# A minibinder for a bacterial CheW-like domain

Our target was a bacterial protein containing a CheW-like domain, a fold known from chemotaxis signalling.

Target sequence: MANNISVVEDGKKQFIVVKIGSEQYGIDISYVDNIVRMQKITRVPKAQTYFKGIINLRGEIVPVMSIRTRMDLEPDVFTDVTRIIILKLEEHGVLGLIVDEVKEVVTLGPDEIDKVAYDARNSKSNFINGVGKHGEELISLFDTNSIIDESESV

Starting minibinder, 89 residues: SEEEREAKERARRELNRELARRALDYLDRYADDPEMVYDTIRVYTKGLGQNARRDGEPTEPFDEIFELLEEGDADNLIAKAREILRRFL

The two are predicted to dock like this:
Amino acid sequence: MANNISVVEDGKKQFIVVKIGSEQYGIDISYVDNIVRMQKITRVPKAQTYFKGIINLRGEIVPVMSIRTRMDLEPDVFTDVTRIIILKLEEHGVLGLIVDEVKEVVTLGPDEIDKVAYDARNSKSNFINGVGKHGEELISLFDTNSIIDESESV
Amino acid sequence: SEEEREAKERARRELNRELARRALDYLDRYADDPEMVYDTIRVYTKGLGQNARRDGEPTEPFDEIFELLEEGDADNLIAKAREILRRFL
């Protein structure tokens, strides 16, 4: 059976809103598998500074990435509200993202999302494909695949 | 009109069903570890509550969950969350 999974009517999308630094970001809920608390991360010697290591989540080995480091922001400051969002990605498997806080799920319609063009002068724009309006707040919407693009490895 | 109202009700139901299914799947996988499900319950039921408020629907079931989240009684929280989430399926 090769049916398209029907999106909800009129293109509404649902995002998990996270805090990173002083800003809020939205991750399309279709990629999200779970939200877990920080736990000990086993370091894996090597490559990219944004790769913090692995965790053992009930027998499953999950690589963990720092989104702050991936976006070239200030270093992580872990608190009691820091969380790891577990993503399930068809091309890359399971990946954990460290975020400063998980706030809520929001539902945004197409009238509430503005597309954002890539701006080579702003490294954050490499990871954002839209801006959502939720009440008076703005939410930067992640292009989830851009976050995990490992082509930057040497 | 009536056709527009029915289409909005279907879209609203589908959105809420998706949230509930995701939350229930997480609860089924991690229910024996309350520390792993608290945020899922909080985040998804807050989203359902926002949808209900936006749509003019009652919010009392979600207020009960938020009270249980503050109390820290994991067994009652998980049981109540399952009860309420299943209503959307």

The site on the target took in strands at D33 to R37 and V102 to T107, with I29, R83 and the V8 to Q14 stretch around them. The binder faced it with two helices. Every structure and outcome here was computed, and none was measured. In each round, a script changed the binder, and the result was compared with the parent, the best design up to then.

## Round 1: Y26F/V43T

Following Y26F/V43T, the binder was predicted to bind far less tightly. On helix 1, Y26 had hydrogen-bonded to the target's V32 and D33 backbone; phenylalanine, lacking the hydroxyl, kept only a contact with N34. On helix 2, threonine brought a polar group beside the target's I35, gained V102 and lost V105. Either change could have been costly, and both were discarded.

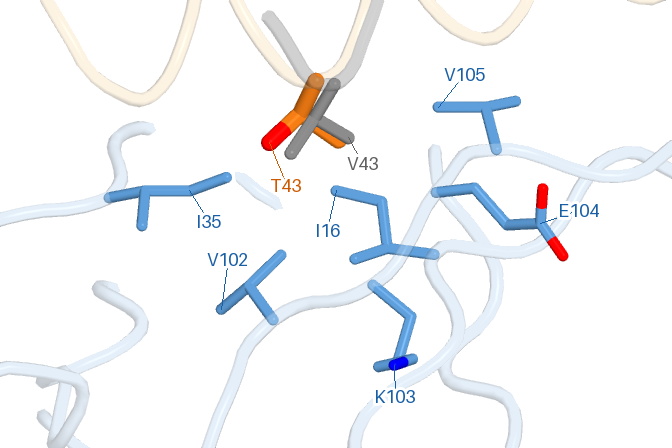
V43T, with the old side chain gray, the new one orange and target residues, including I35, V102, E104 and V105, blue. These views use one predicted model apiece and draw its polar contacts as dashes; a bond that most other predictions lack is treated as absent in the text.

## Round 2: A11R

With A11R, we had a predicted improvement on the parent. Alanine on helix 1 had only grazed the target's E9, whereas arginine reached D10 and lay against it. A long, positive side chain plausibly suited this acidic loop. A11R was carried forward.

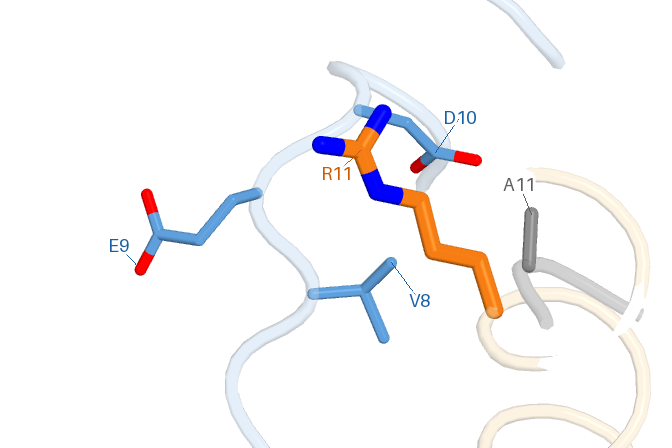
A11R beside the target's V8, E9 and D10.

## Round 3: R22K

It would seem that R22K left predicted affinity lower. Lysine kept arginine's contact with the target's I29 and its hydrogen bonds to the I29 and V32 backbone, so the contacts did not explain the drop. Perhaps arginine's broad guanidinium group fitted those carbonyls better. The parent stayed.

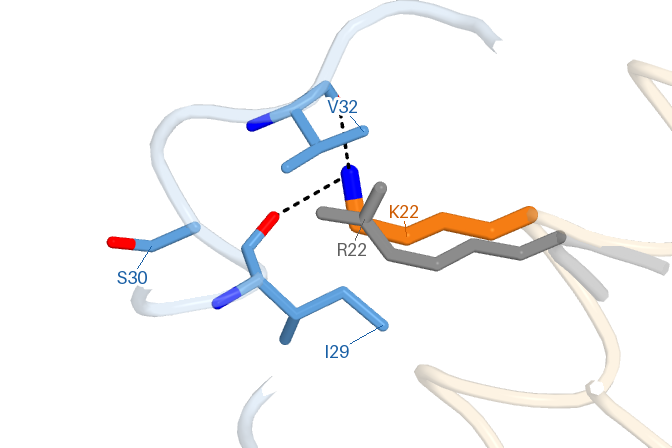
R22K with the target's I29, S30 and V32.

## Round 4: Y30N/Y44F

Following Y30N/Y44F, the modelled complex was more stable. Near the end of helix 1, asparagine kept tyrosine's hydrogen bond to the target's N34 and added one to the I35 backbone. On helix 2, F44 touched the target's I29 as well as V105, both nonpolar partners. The binder's Y26 also gained contacts with V32, D33 and I35. We could not divide the credit, and both changes joined A11R in the parent.

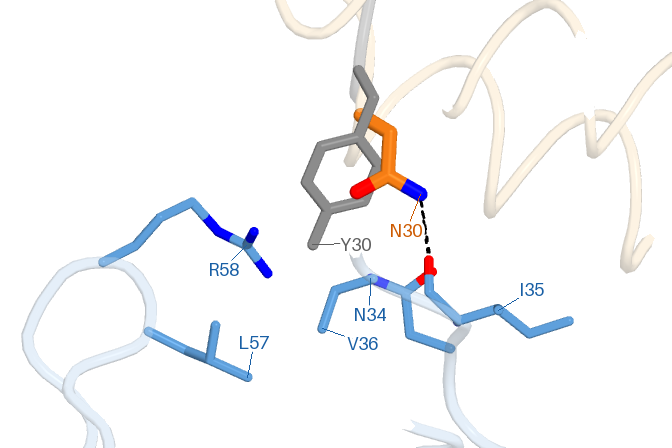
Y30N near the target's N34, I35, V36 and R58.

## Round 5: L19P

With L19P, the binder was expected to hold the target much more weakly. Leucine had lain against the target's Q14 and V105, and proline reached only Q14. The binder's L15 and V43 lost packing too, though polar contacts appeared elsewhere. Proline lacks the backbone NH that a helix needs, so it may also have strained helix 1. We kept leucine.

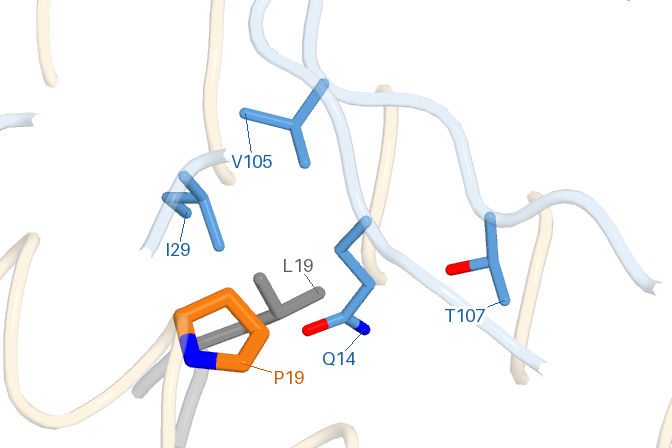
L19P with the target's Q14, I29, V105 and T107.

## Round 6: R54N

For R54N, the prediction was essentially no change from the parent. On helix 2, arginine had made a salt bridge with the target's E112 and a hydrogen bond to the T107 backbone. Asparagine held no lasting contact, which suggested that those links added little, as is common where water competes for polar groups. The parent was retained.

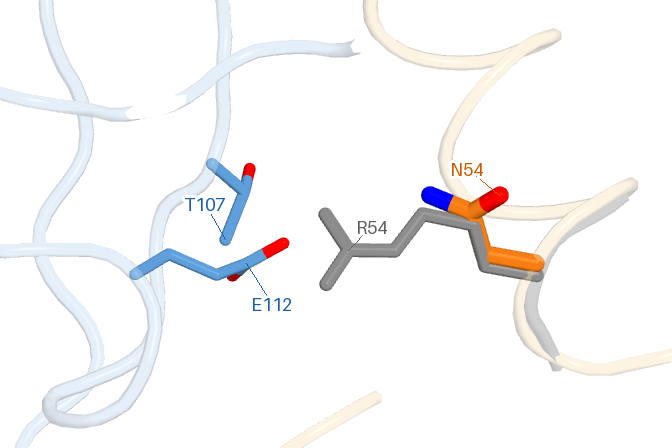
R54N beside the target's T107 and E112.

## Round 7: Y26N

Y26N appeared to leave computed affinity far lower. Tyrosine had stretched along the target's D33, N34 and I35 while hydrogen-bonding to the V32 backbone. Asparagine offered only a hydrogen bond to the I35 backbone, and the binder's L19 and V43 lost packing. This lone change suggested that a small polar group could not stand in for the whole tyrosine. It was dropped.

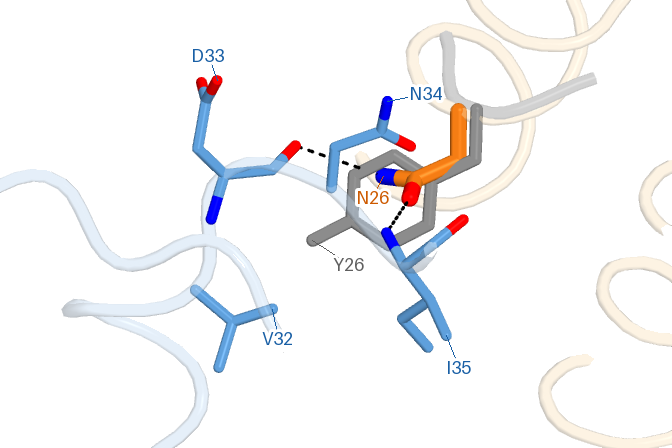
Y26N along the target's V32, D33, N34 and I35.

## Round 8: L15F/F44L

After L15F/F44L, the predicted complex was much less stable. On helix 1, F15 traded leucine's packing against the target's Q14 for D10, while L44 only brushed I29 and V105. The binder settled differently, and its R22 and Y26 lost their bonds to the target's V32 backbone. Extra bulk at one position or too little at the other could have been responsible. Neither change was kept.

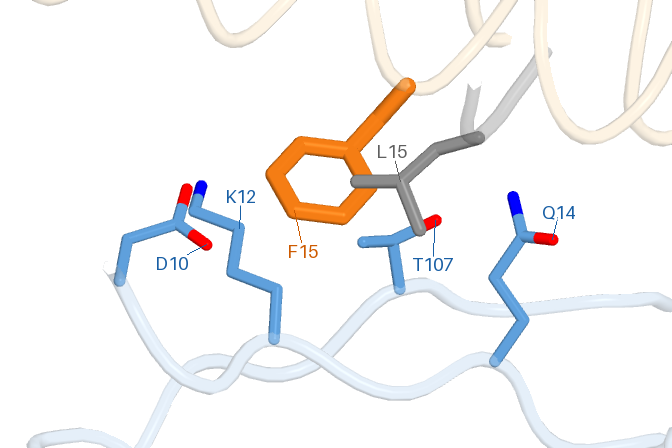
L15F among the target's D10, K12, Q14 and T107.

## Round 9: M36W

Following M36W, binding was predicted to be far weaker. Methionine on helix 2 had nestled among the target's I35, V36, R37 and R83. Tryptophan hydrogen-bonded to the I35 backbone but gave up V36 and R83, and the binder's Y26 and N30 lost hold of I35. A rigid ring probably fitted poorly where a flexible chain could bend. Methionine stayed.

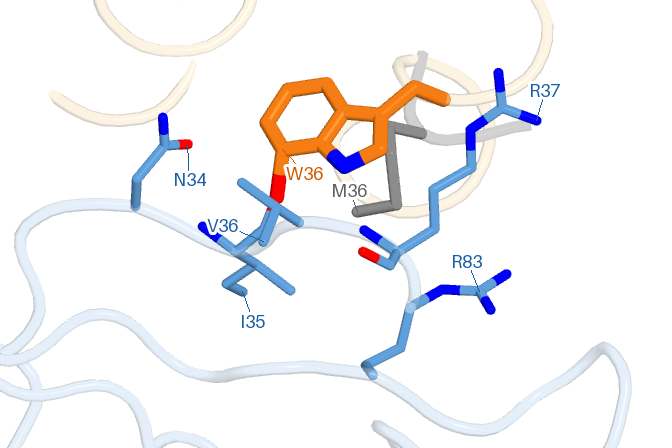
M36W with the target's I35, V36, R37 and R83.

## Round 10: D39L

D39L came out about level with the parent in the predictions. On helix 2, aspartate's salt bridge with the target's R83 gave way to leucine resting against R83 and V102. Meanwhile, the binder's R42 lost its bonds to the target's V102 and K103 backbone. Gains and losses may have cancelled, and the change was not adopted.

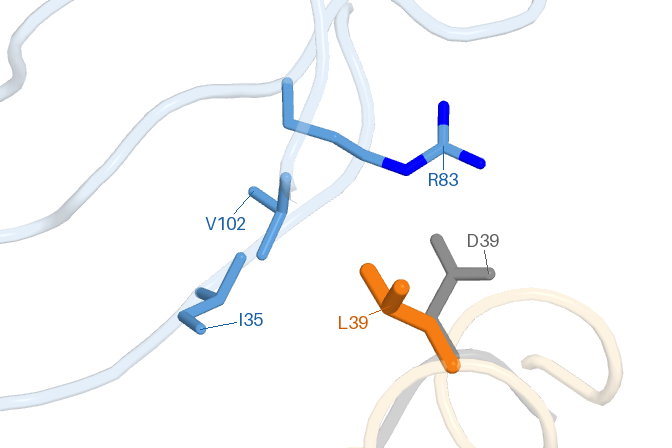
D39L near the target's I35, R83 and V102.

## Round 11: D25N/R29E

It seemed that D25N/R29E left predicted affinity about where it was. On helix 1, position 25 went from slight contact with the target's D33 to none that lasted. Reversing the charge at 29 removed a salt bridge and a backbone hydrogen bond with that same aspartate, while the binder's E35 gained a salt bridge with the target's R83. R29's links were apparently dispensable or compensated. The parent stood.

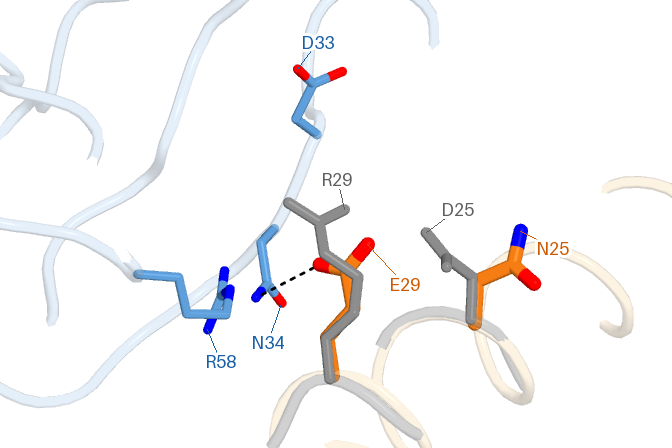
D25N/R29E with the target's D33, N34 and R58.

## Round 12: L15W/R22M

Following L15W/R22M, the modelled complex lost a great deal of stability. Tryptophan hydrogen-bonded to the target's D10 but, like phenylalanine before it, no longer packed against Q14. M22 still touched the target's I29, yet its side chain could not donate hydrogen bonds to the backbone there. The binder's F44 lost I29 as well. The blame could not be divided, and both changes were discarded.

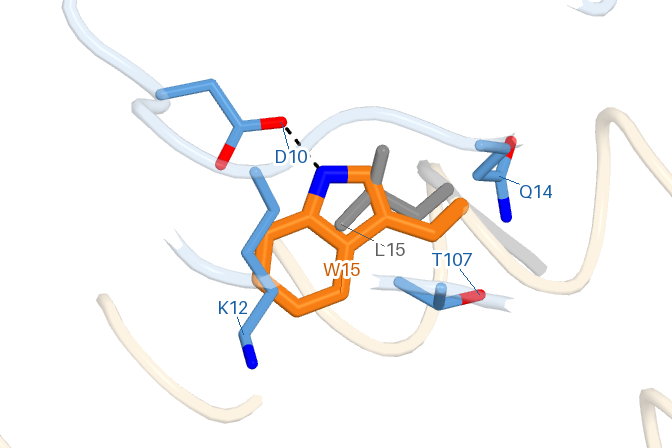
L15W among the target's D10, K12, Q14 and T107.

## Round 13: R11K

With R11K, the binder was expected to bind about as tightly as the parent. By now, arginine formed salt bridges with the target's E9 and D10, whereas lysine simply lay against E9. A long, positive side chain near this loop seemed to be enough, even without those exact pairings. Arginine remained.

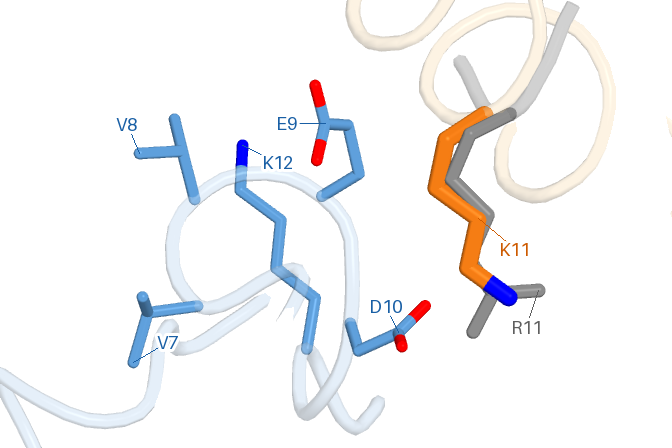
R11K beside the target's E9, D10 and K12.

## Round 14: R11E/M36Y

R11E/M36Y was a large predicted regression from the parent. Glutamate replaced the salt bridges with a negative charge close to the target's D10. Tyrosine touched the target's V36 and L57 but left I35, R37 and R83. As with M36W, the binder's Y26 and N30 lost I35. Repulsion and a poorly fitting ring may both have contributed, and neither change went forward.

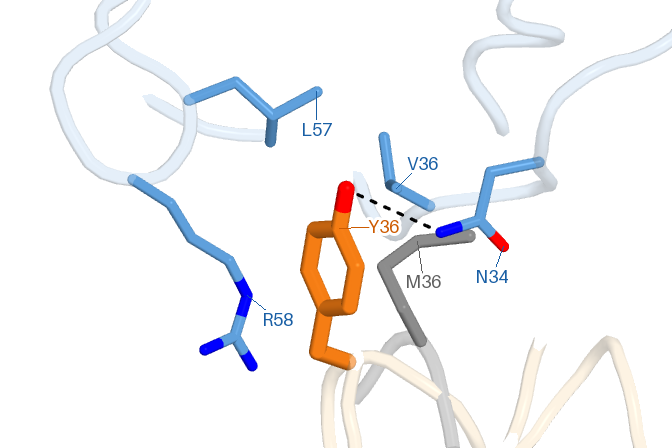
M36Y with the target's N34, V36, L57 and R58, the old binder overlaid on the new pose.

## Round 15: Q50W/R54Y

Q50W/R54Y appeared to leave computed affinity roughly unchanged. On helix 2, W50 exchanged a hydrogen bond to the target's E104 for contact with H134 and G135. Y54 merely grazed the target's E112 and lost the bond to T107. Together with R54N, this suggested a tolerant end of the interface. We kept the parent.

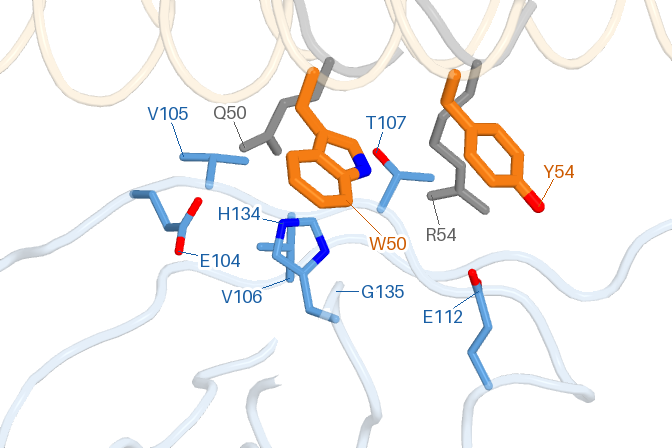
Q50W/R54Y near the target's E104, T107, E112, H134 and G135.

## Round 16: R22D/Q50R

After R22D/Q50R, the complex was predicted to be far less stable. R50 gained a salt bridge with the target's E104 and a hydrogen bond to H134. But D22, short and negative, lost the target's I29 and V32, and the binder moved, with Y26 losing V32 and D33. The earlier rounds made position 22 the likelier cause, though this pair could not prove it. Both changes were dropped.

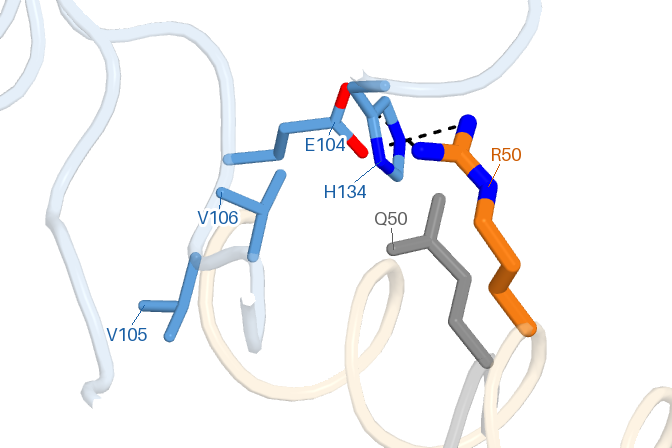
Q50R with the target's E104, V105, V106 and H134.

## Round 17: R22W

Following R22W, predicted binding was much weaker. Tryptophan lay against the target's I29, V32 and I35 and kept a hydrogen bond to the V32 backbone, but lost the one to I29. The binder's Y26 lost its own links to V32 and D33. The ring may have crowded that neighbour while imperfectly replacing arginine. The parent stayed.

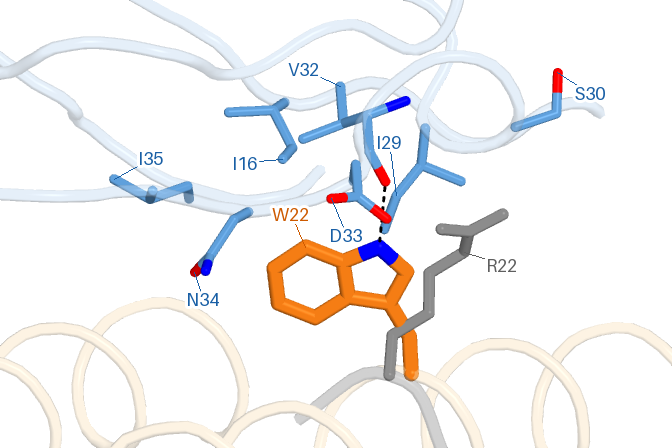
R22W among the target's I29, V32, D33 and I35.

## The final design and what the target wants

The best design was the one from round 4, carrying A11R/Y30N/Y44F. It was predicted to bind far better than the starting design, with a confidently modelled interface.

Final sequence: SEEEREAKERRRRELNRELARRALDYLDRNADDPEMVYDTIRVFTKGLGQNARRDGEPTEPFDEIFELLEEGDADNLIAKAREILRRFL

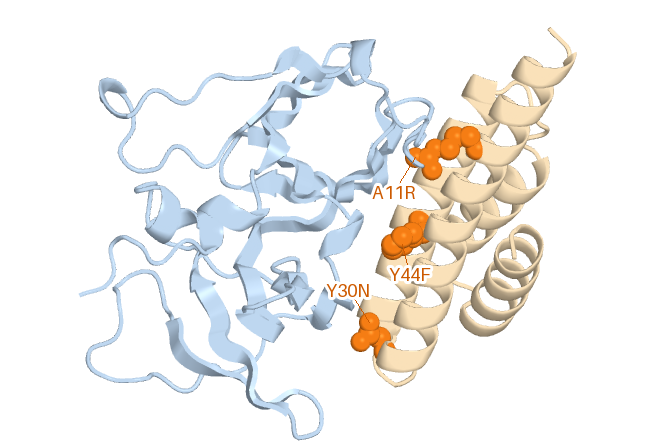
The final complex, with the target pale blue, the binder pale orange and side chains that differ from the start as orange spheres.

On helix 1, the predictions favored arginine at 22 and tyrosine at 26, combining packing with hydrogen bonds to the target's backbone at I29 and V32. Even lysine fell short at 22. They also favored arginine or lysine at 11, facing the target's acidic E9 and D10, and leucine over proline at 19, against its Q14 and V105.

On helix 2, they favored flexible methionine at 36, among the target's I35, V36, R37 and R83. Other preferences rested only on paired changes: binder L15 against target Q14, N30 bonding to the target's N34 and I35, and nonpolar V43 and F44 over its V105.

Binder positions 25, 29, 39, 50 and 54 tolerated changes in at least one variant, even when salt bridges were lost. The predictions argued against proline within helix 1, replacing R22, shrinking Y26 and putting a bulky ring at 36. Less certainly, they also argued against rings at 15 and a negative charge at 11.